A minibinder against an Oceanospirillaceae cupin, swap by swap

The starting design was a 94-residue minibinder that laid its first helix across the strands of its target, a cupin domain-containing protein from Oceanospirillaceae, while its second helix met a neighbouring loop. All structures and binding outcomes here were computed, not measured.

Target, possibly one domain of the protein: MTTVLRLTETPATDLVPADGASAGNPMEGVSELFESDQHSAFAGSWYCSQGQITVEDYPFDEVCFITEGKVGITDLDSGVEEIFTAGQAFICRKGTNLLWTVYEDTRKYYVGMPAK

Starting binder: MSEKEFPKVLKLSGAANQPYIISLLRRLVRVDLDVKARLEKLSENVYVARFETSKGDELLIFYEKKENAEAHFERLKKAVEKLIKRVEEEREEQ

Backbone model:
């Protein structure tokens, strides 16, 4: 039983066109690496190339830790964008309508926290 | 989350948050390792990636573009295969 689980980056070989793309041709990949038996939560890594992706009705609170690149998160209801680069983190709240502007190839680790 | 927390049938867009889609596949696999996967064209511009267990639990993912449906389906199939293997290994360690 592993007591310390390493989170590893998504390989570049597993990318597919983002289906929610609203500009450009962003290629997207996900590696889910952990699930918590105690806390309805999961964790993994994500990669996306340059472009824009719209995600409506965000399905859960998600903590995102940017390790590489630059992404803007626009709340489509207010129009306000916040920009994050490597070393920065943010939370996408459940139920929001968000535009992800991927300004350059971007990588993150994430923790998803579904509602109880 | 226990096996009993997967809804019987869940439908979503392929444009949904990708980590969420993967997490739902994991929950499905934990319900039943016998997961069957198929890609169906329901009508012009409507494609469904269907993942179902022998117990009748289903995850349906809808796409409008054929090329997206095909690419995502293949990636998700591979993800399911990896998830099944991981769950089998976990159960052998019990």
């Amino acid at each position: 039983m592993t007591t310390v689980l390493r989170l590893t980056e998504t390989p570049a070989t597993d990318l597919v066109p983002a289906d929610g793309a609203s500009a450009g041709n962003p290629m997207e990949g996900v590696s889910e690496l952990f699930e918590s038996d105690q806390h309805s939560a999961f964790a993994g890594s994500w990669y996306c190339s340059q472009g824009q992706i719209t995600v409506e009705d965000y399905p859960f609170d998600e903590v995102c830790f940017i390790t590489e690149g630059k992404v803007g998160i626009t709340d489509l209801d207010s129009g306000v964008e916040e920009i994050f680069t490597a070393g920065q983190a943010f939370i996408c709240r459940k139920g929001t309508n968000l535009l992800w502007t991927v300004y350059e190839d971007t990588r993150k680790y994430y923790v998803g926290m579904p509602a109880k | 989350m226990s096996e009993k927390e997967f809804p019987k049938v869940l439908k979503l867009s392929g444009a949904a948050n990708q980590p969420y889609i993967i997490s739902l596949l994991r929950r499905l696999v934990r319900v039943d390792l016998d997961v069957k996967a198929r890609l169906e064209k329901l009508s012009e511009n409507v494609y469904v990636a269907r993942f179902e267990t022998s117990k009748g639990d289903e995850l349906l993912i809808f796409y409008e573009k054929k090329e997206n449906a095909e690419a995502h389906f293949e990636r998700l199939k591979k993800a399911v295969e990896k998830l099944i293997k991981r769950v089998e290994e976990e159960r052998e360690e019990q």

On the first helix, binder Pro19 and Ile22 rested on target Val30, Tyr20 on target Pro59 and Phe60, and Arg26 paired with target Glu35. On the second, binder Ala71, His72 and Arg75 gathered around target Val16. Every swap below is in the binder, and each mutant was compared with the working design, meaning the best so far.

The first mutant carried p.Gln18Leu and p.Pro19Glu and was predicted to far outperform the start. Leu18 kept the old contact with target Glu28 and added Val30, a natural nonpolar partner. Glu19 lay against target Val30 and Tyr110 as the proline had, but also reached Trp46 and formed a salt bridge with Lys108, despite the like charge of Glu62 nearby. Either swap could have driven the gain, and both entered the working design.

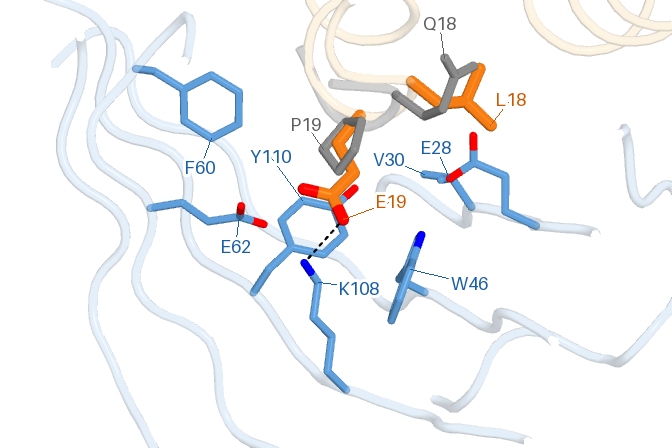
p.Gln18Leu and p.Pro19Glu, with old side chains gray, new ones orange and target residues, including Val30, Glu62 and Lys108, blue. These views use one predicted model apiece and draw its polar contacts as dashes; the text follows the consensus of the predictions, so the two can differ.

The pair p.Glu19Gln and p.Arg26Leu appeared detrimental to predicted binding and was dropped. Gln19 hydrogen-bonded to target Glu62 and Lys108, relieving the repulsion but giving up the salt bridge. Leu26 only grazed target Glu32 and Glu35, with which the arginine had paired. Lost charge pairing at either site was a plausible cause.

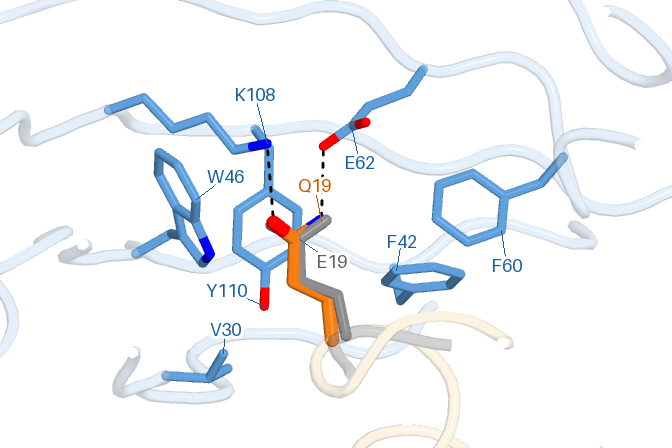
p.Glu19Gln among target Val30, Glu62, Lys108 and Tyr110.

With p.Ala15Asp and p.Arg26Tyr, engagement was expected to be severely impaired. No reliable bound arrangement emerged, so only the old contacts offered clues. Binder Ala15 had sat against target Asp19, where another carboxylate would probably be repelled, and tyrosine could not replace the charge that Arg26 offered target Glu32 and Glu35.

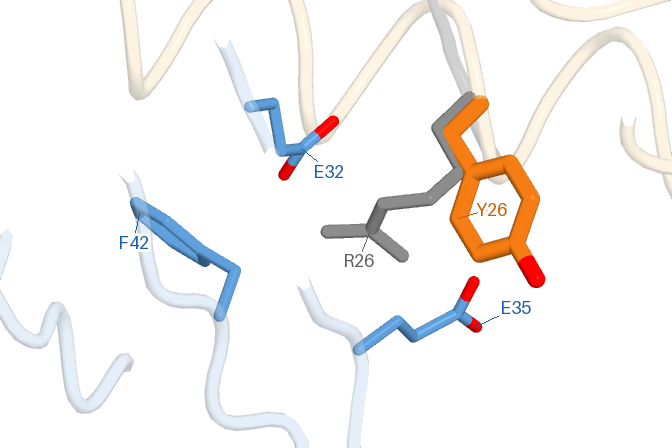
p.Arg26Tyr laid onto the earlier design's pose, near target Glu32, Glu35 and Phe42.

For p.Glu19Gln with p.Arg86Asn, the computed call was worse. Gln19 again traded the salt bridge with target Lys108 for hydrogen bonds. On the second helix, binder Arg86 had hydrogen-bonded to the backbone of target Glu32, whereas the shorter asparagine made no lasting contact.

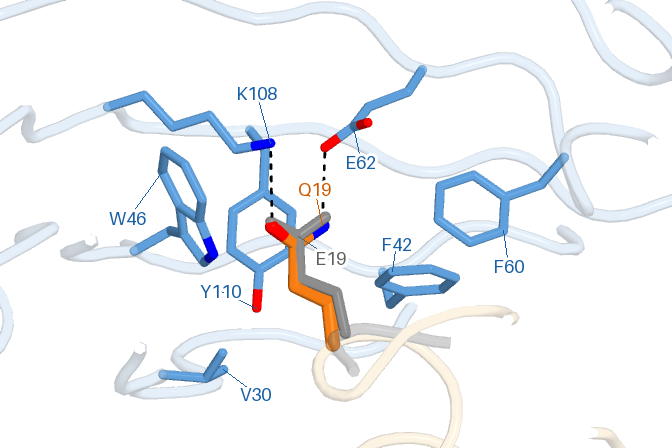
p.Glu19Gln with target Trp46, Glu62 and Lys108.

Together, p.Glu19Ile and p.Ile22Thr rendered the binder less potent in the prediction. Ile19 added contacts with target Phe42 and Phe60 but had no charge for Lys108. The smaller Thr22 kept target Val30 and lost Glu32. Extra aromatic contact seemingly did not make up for these losses.

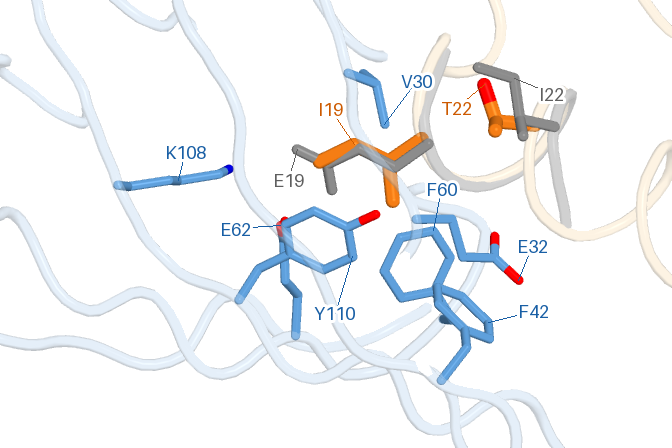
p.Glu19Ile and p.Ile22Thr near target Val30, Glu32, Phe60 and Lys108.

Introduced into the working design, p.Glu19Gln and p.Asn68Ile were a predicted setback. Gln19 behaved as before. Ile68 still touched the target loop at Pro17 and Asp19, but could not supply the asparagine's hydrogen bond to Asp19. Glutamine at binder position 19 had now fared worse with three different partners, suggesting that the glutamate's charge mattered.

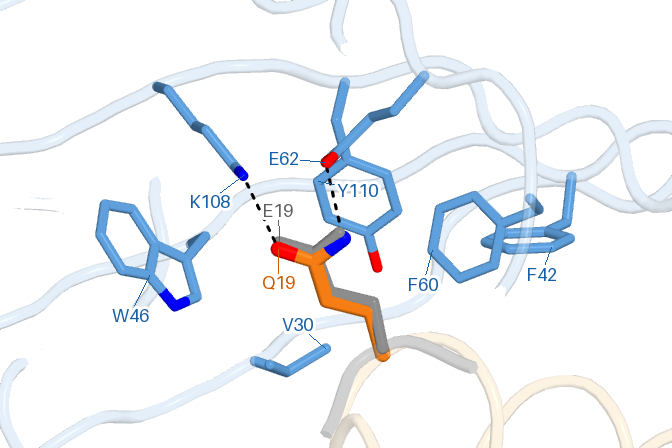
p.Glu19Gln beside target Glu62, Lys108 and Tyr110.

The mutant carrying p.Ile22Val and p.Lys78Asn underperformed the working design in the model. Like threonine, valine at binder position 22 reached target Val30 but not Glu32, perhaps being a carbon too short. Asn78 lost the lysine's salt bridge to target Asp14, so the cost could not be assigned to one swap.

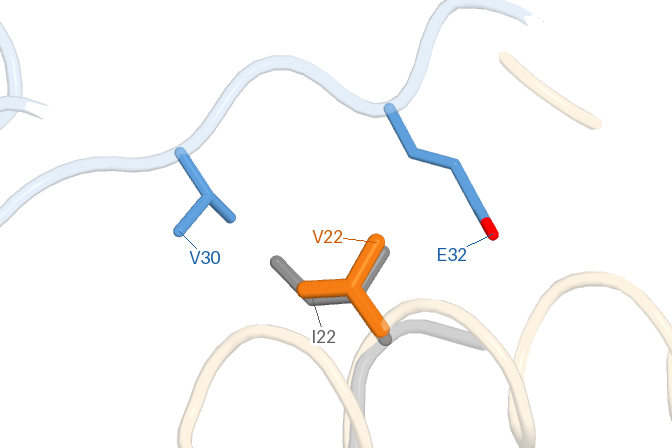
p.Ile22Val with target Val30 and Glu32.

The swaps p.Ser23Ile and p.His72Tyr appeared highly detrimental to predicted binding. Binder Ser23 had touched target Phe42, and isoleucine added Glu32 and Glu35. Tyr72 kept the histidine's contacts with target Val16 and the Pro17 backbone, and added hydrogen bonds to Glu28 and the Asp19 backbone. Elsewhere, binder Tyr20 left target Pro59 and binder Tyr63 left target Asp19, but the contacts did not really explain so large a drop.

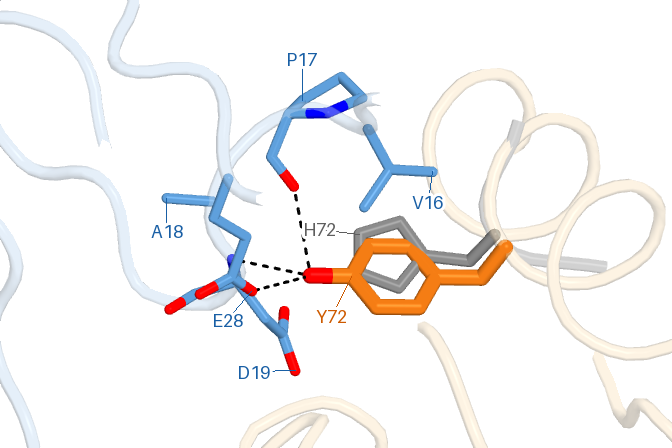
p.His72Tyr among target Val16, Pro17, Asp19 and Glu28.

On taking p.Tyr20Phe and p.His72Met, the binder was expected to engage far less well. The complex could not be modelled with confidence. Phenylalanine removed only the hydroxyl from the ring that had lain on target Pro59 and Phe60, while methionine lacked the ring nitrogens with which binder His72 could hydrogen-bond to the backbone of target Pro17.

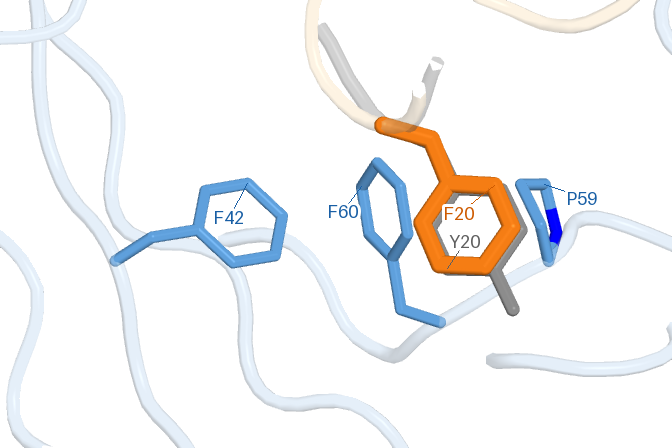
p.Tyr20Phe near target Phe42, Pro59 and Phe60.

The computed call on p.Tyr20Phe with p.Ala71Ser was far worse, again without a dependable pose. Binder Ala71 had nestled against target Val16 and Pro17, a nonpolar spot that may suit serine poorly. The shared p.Tyr20Phe also came under suspicion, although the tyrosine's contacts did not show why its hydroxyl should matter.

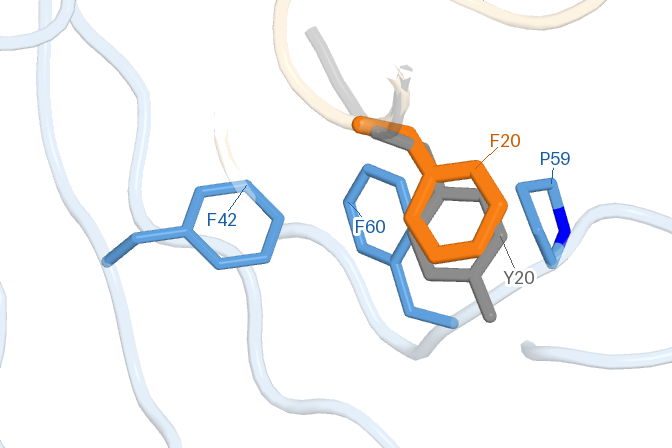
p.Tyr20Phe laid onto the earlier design's pose, with target Phe42, Pro59 and Phe60.

Adding p.Ala15Lys and p.Leu83Arg rendered the binder more potent in the prediction. In the loop before the first helix, Lys15 kept the backbone hydrogen bond to target Asp19 and extended to Gly20. On the second helix, where leucine had made no lasting contact, Arg83 paired with target Glu35, and binder Arg75 also gained a salt bridge to target Glu32. Positive charge probably suited this acidic surface, consistent with the poor showing of the mutant containing Asp15. Both swaps joined the working design.

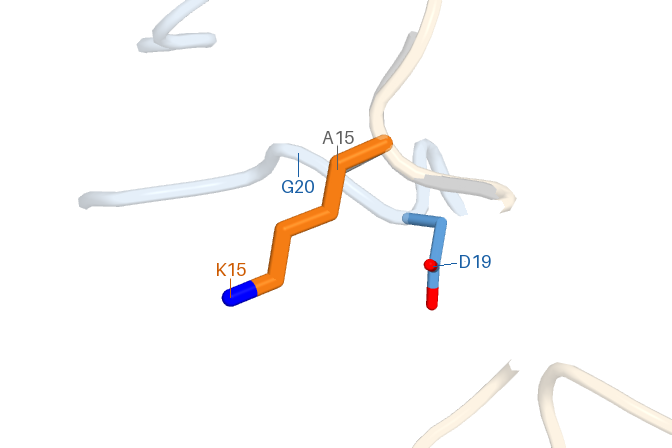
p.Ala15Lys beside target Asp19 and Gly20.

Introduced next, p.Tyr20Glu and p.Arg75Tyr were a large predicted setback. Glu20 touched target Phe60 but lost Pro59, putting a charge where a ring had covered nonpolar surface. Tyr75 kept target Val16 and the hydrogen bond to the Val30 backbone, and reached Asp14, but lost the Glu32 salt bridge. The binder shifted, its Ile22 leaving target Val30 and its Ala71 leaving target Val16.

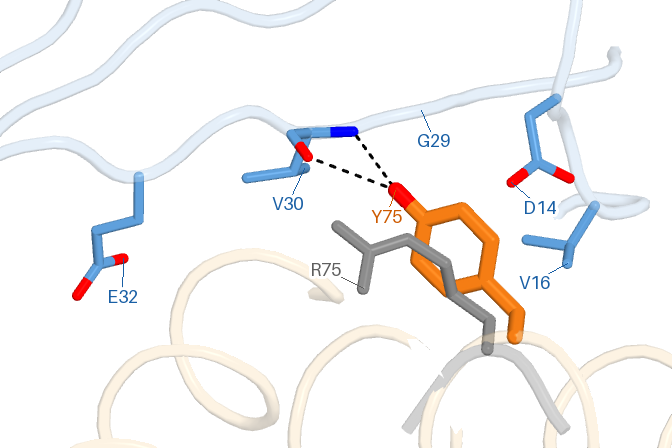
p.Arg75Tyr among target Asp14, Val16, Val30 and Glu32.

The mutant with p.Glu3Leu and p.Ala16Thr roughly matched the working design in predicted binding, so it was not adopted. Neither original loop residue had held a steady contact. Leu3 now touched target Asp37 and Thr16 brushed target Pro59, contacts probably too peripheral to count.

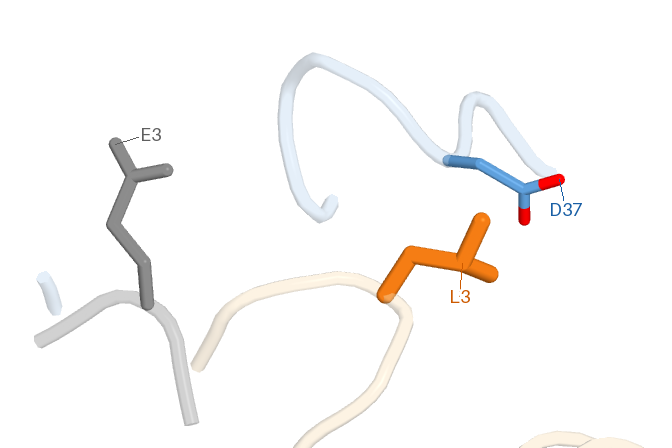
p.Glu3Leu near target Asp37, with the old binder laid onto the new pose.

Combining p.Glu3Leu with p.Glu93Ser appeared inconsequential for predicted binding. Leu3 again met target Asp37, which offers a leucine little, and binder position 93, at the end of the second helix, had no stable contact before or after. The working design stayed as it was.

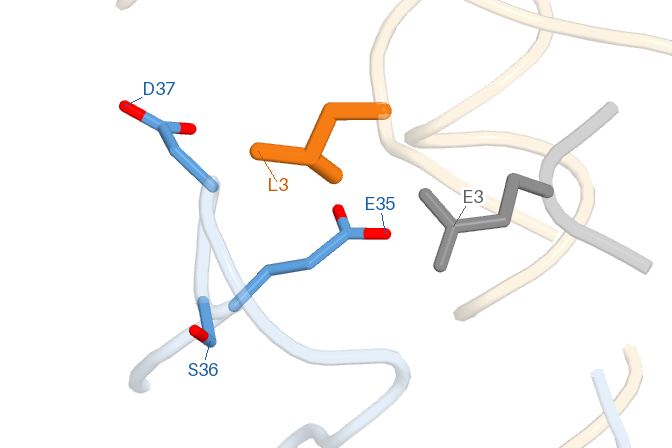
p.Glu3Leu near target Glu35, Ser36 and Asp37, with the old binder laid onto the new pose.

With p.Ile22Leu and p.Arg86Tyr, engagement was expected to be preserved, and neither swap was kept. Unlike valine and threonine, Leu22 reached both target Val30 and Glu32, supporting the idea that this site needed isoleucine's length. Binder Arg86 had by now no steady contact to lose, and tyrosine made none.

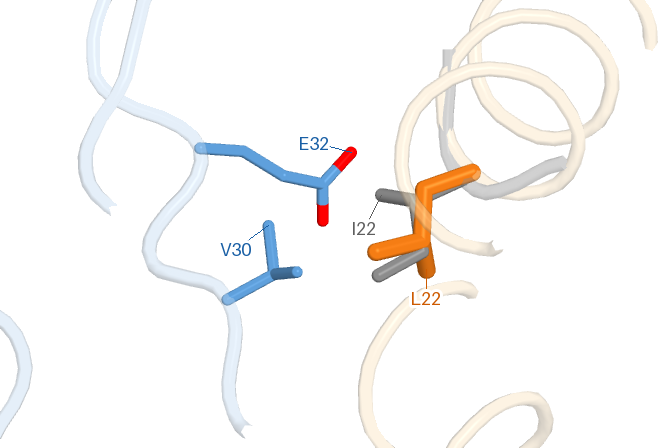
p.Ile22Leu with target Val30 and Glu32.

For p.Glu19Lys with p.His72Asn, the computed call was far worse. No trustworthy complex was obtained. The first swap reversed the charge that had paired with target Lys108, and the second removed the ring that had rested on target Val16 while hydrogen-bonding to the Pro17 backbone.

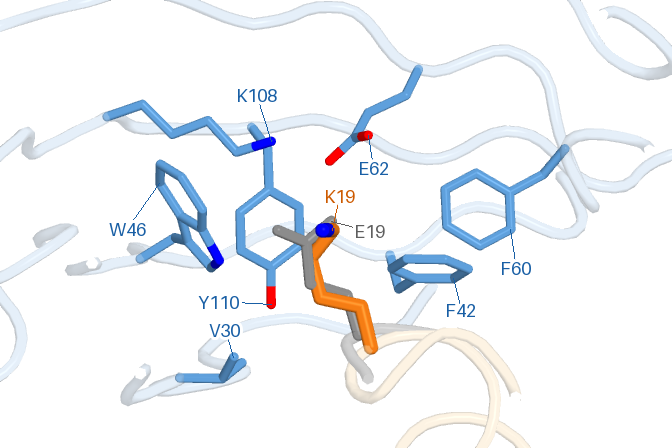
p.Glu19Lys near target Val30, Glu62, Lys108 and Tyr110.

Pairing p.Glu19Lys with p.Ala79Leu rendered the binder less potent in the prediction. Lys19 formed a salt bridge with target Glu62 but sat close to Lys108, mirroring the glutamate's situation, apparently on poorer terms. Binder Ala79 had only skimmed target Glu32, and leucine made no steady contact. This drop was milder than the preceding one, hinting that losing binder His72 had carried its own cost.

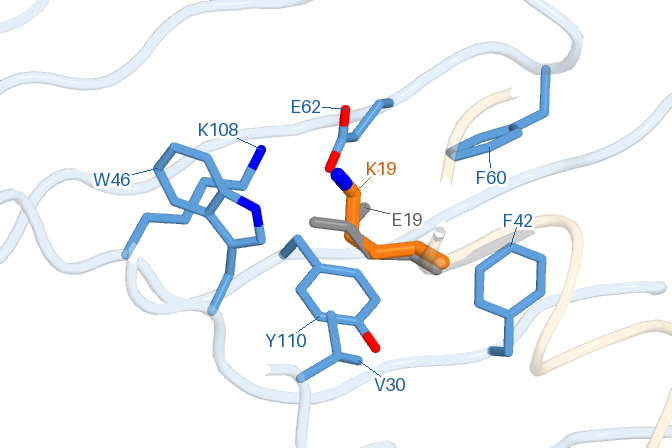
p.Glu19Lys with target Phe60, Glu62, Lys108 and Tyr110.

Introduced together, p.Ser23Met and p.Lys78His were a neutral change in the prediction and were not kept. Met23 stretched beyond target Phe42 to Glu35 and Pro114, while His78 lost the salt bridge to target Asp14. Target Glu35 exchanged its salt bridges with binder Arg26 and Arg83 for one with binder Arg27. Gains and losses may have cancelled, or these particular charge pairs may have been dispensable.

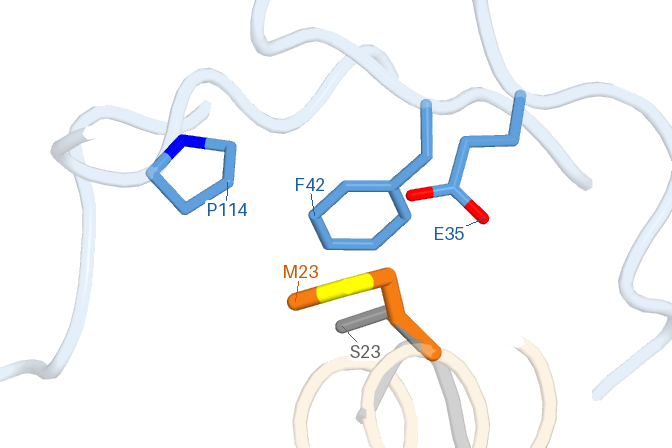
p.Ser23Met near target Glu35, Phe42 and Pro114.

The best design overall carried p.Ala15Lys, p.Gln18Leu, p.Pro19Glu and p.Leu83Arg. It was predicted to bind far better than the start, with a confidently modelled interface.

Final binder: MSEKEFPKVLKLSGKANLEYIISLLRRLVRVDLDVKARLEKLSENVYVARFETSKGDELLIFYEKKENAEAHFERLKKAVEKRIKRVEEEREEQ

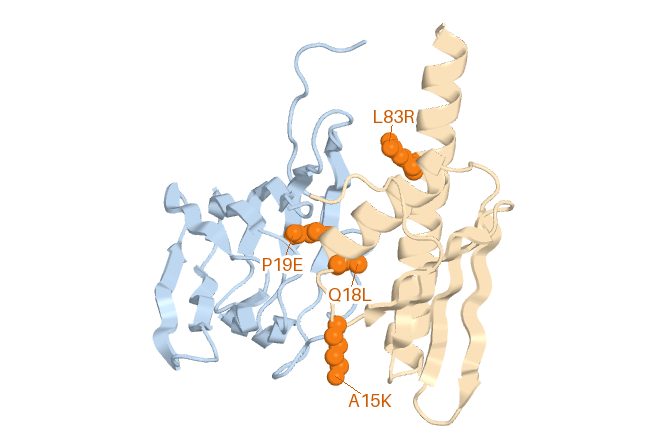
The whole final complex, with the target pale blue, the binder pale orange and side chains that differ from the start as orange spheres.

Since the swaps came in pairs, preferences at single positions remained inferences. On the first helix, the predictions favored leucine at binder position 18 and isoleucine or leucine at 22 to cover target Val30, glutamate at 19 facing target Lys108, and tyrosine at 20 on target Pro59 and Phe60. Along the target loop from Val16 to Asp19, they favored keeping binder Asn68 and His72 for hydrogen bonds and a small, nonpolar Ala71. Around that core they favored positive charge, with binder Lys15 near target Asp19 and arginines at 26, 75 and 83 toward target Glu32 and Glu35, although individual salt bridges came and went.

The changes to avoid, by these predictions, were an acid at binder position 15, a neutral or positive residue at 19, a shorter side chain at 22 and the loss of Arg26. Above all, every mutant that replaced binder Tyr20 or His72 was predicted to bind far worse, while new contacts at the fringe brought no predicted gain.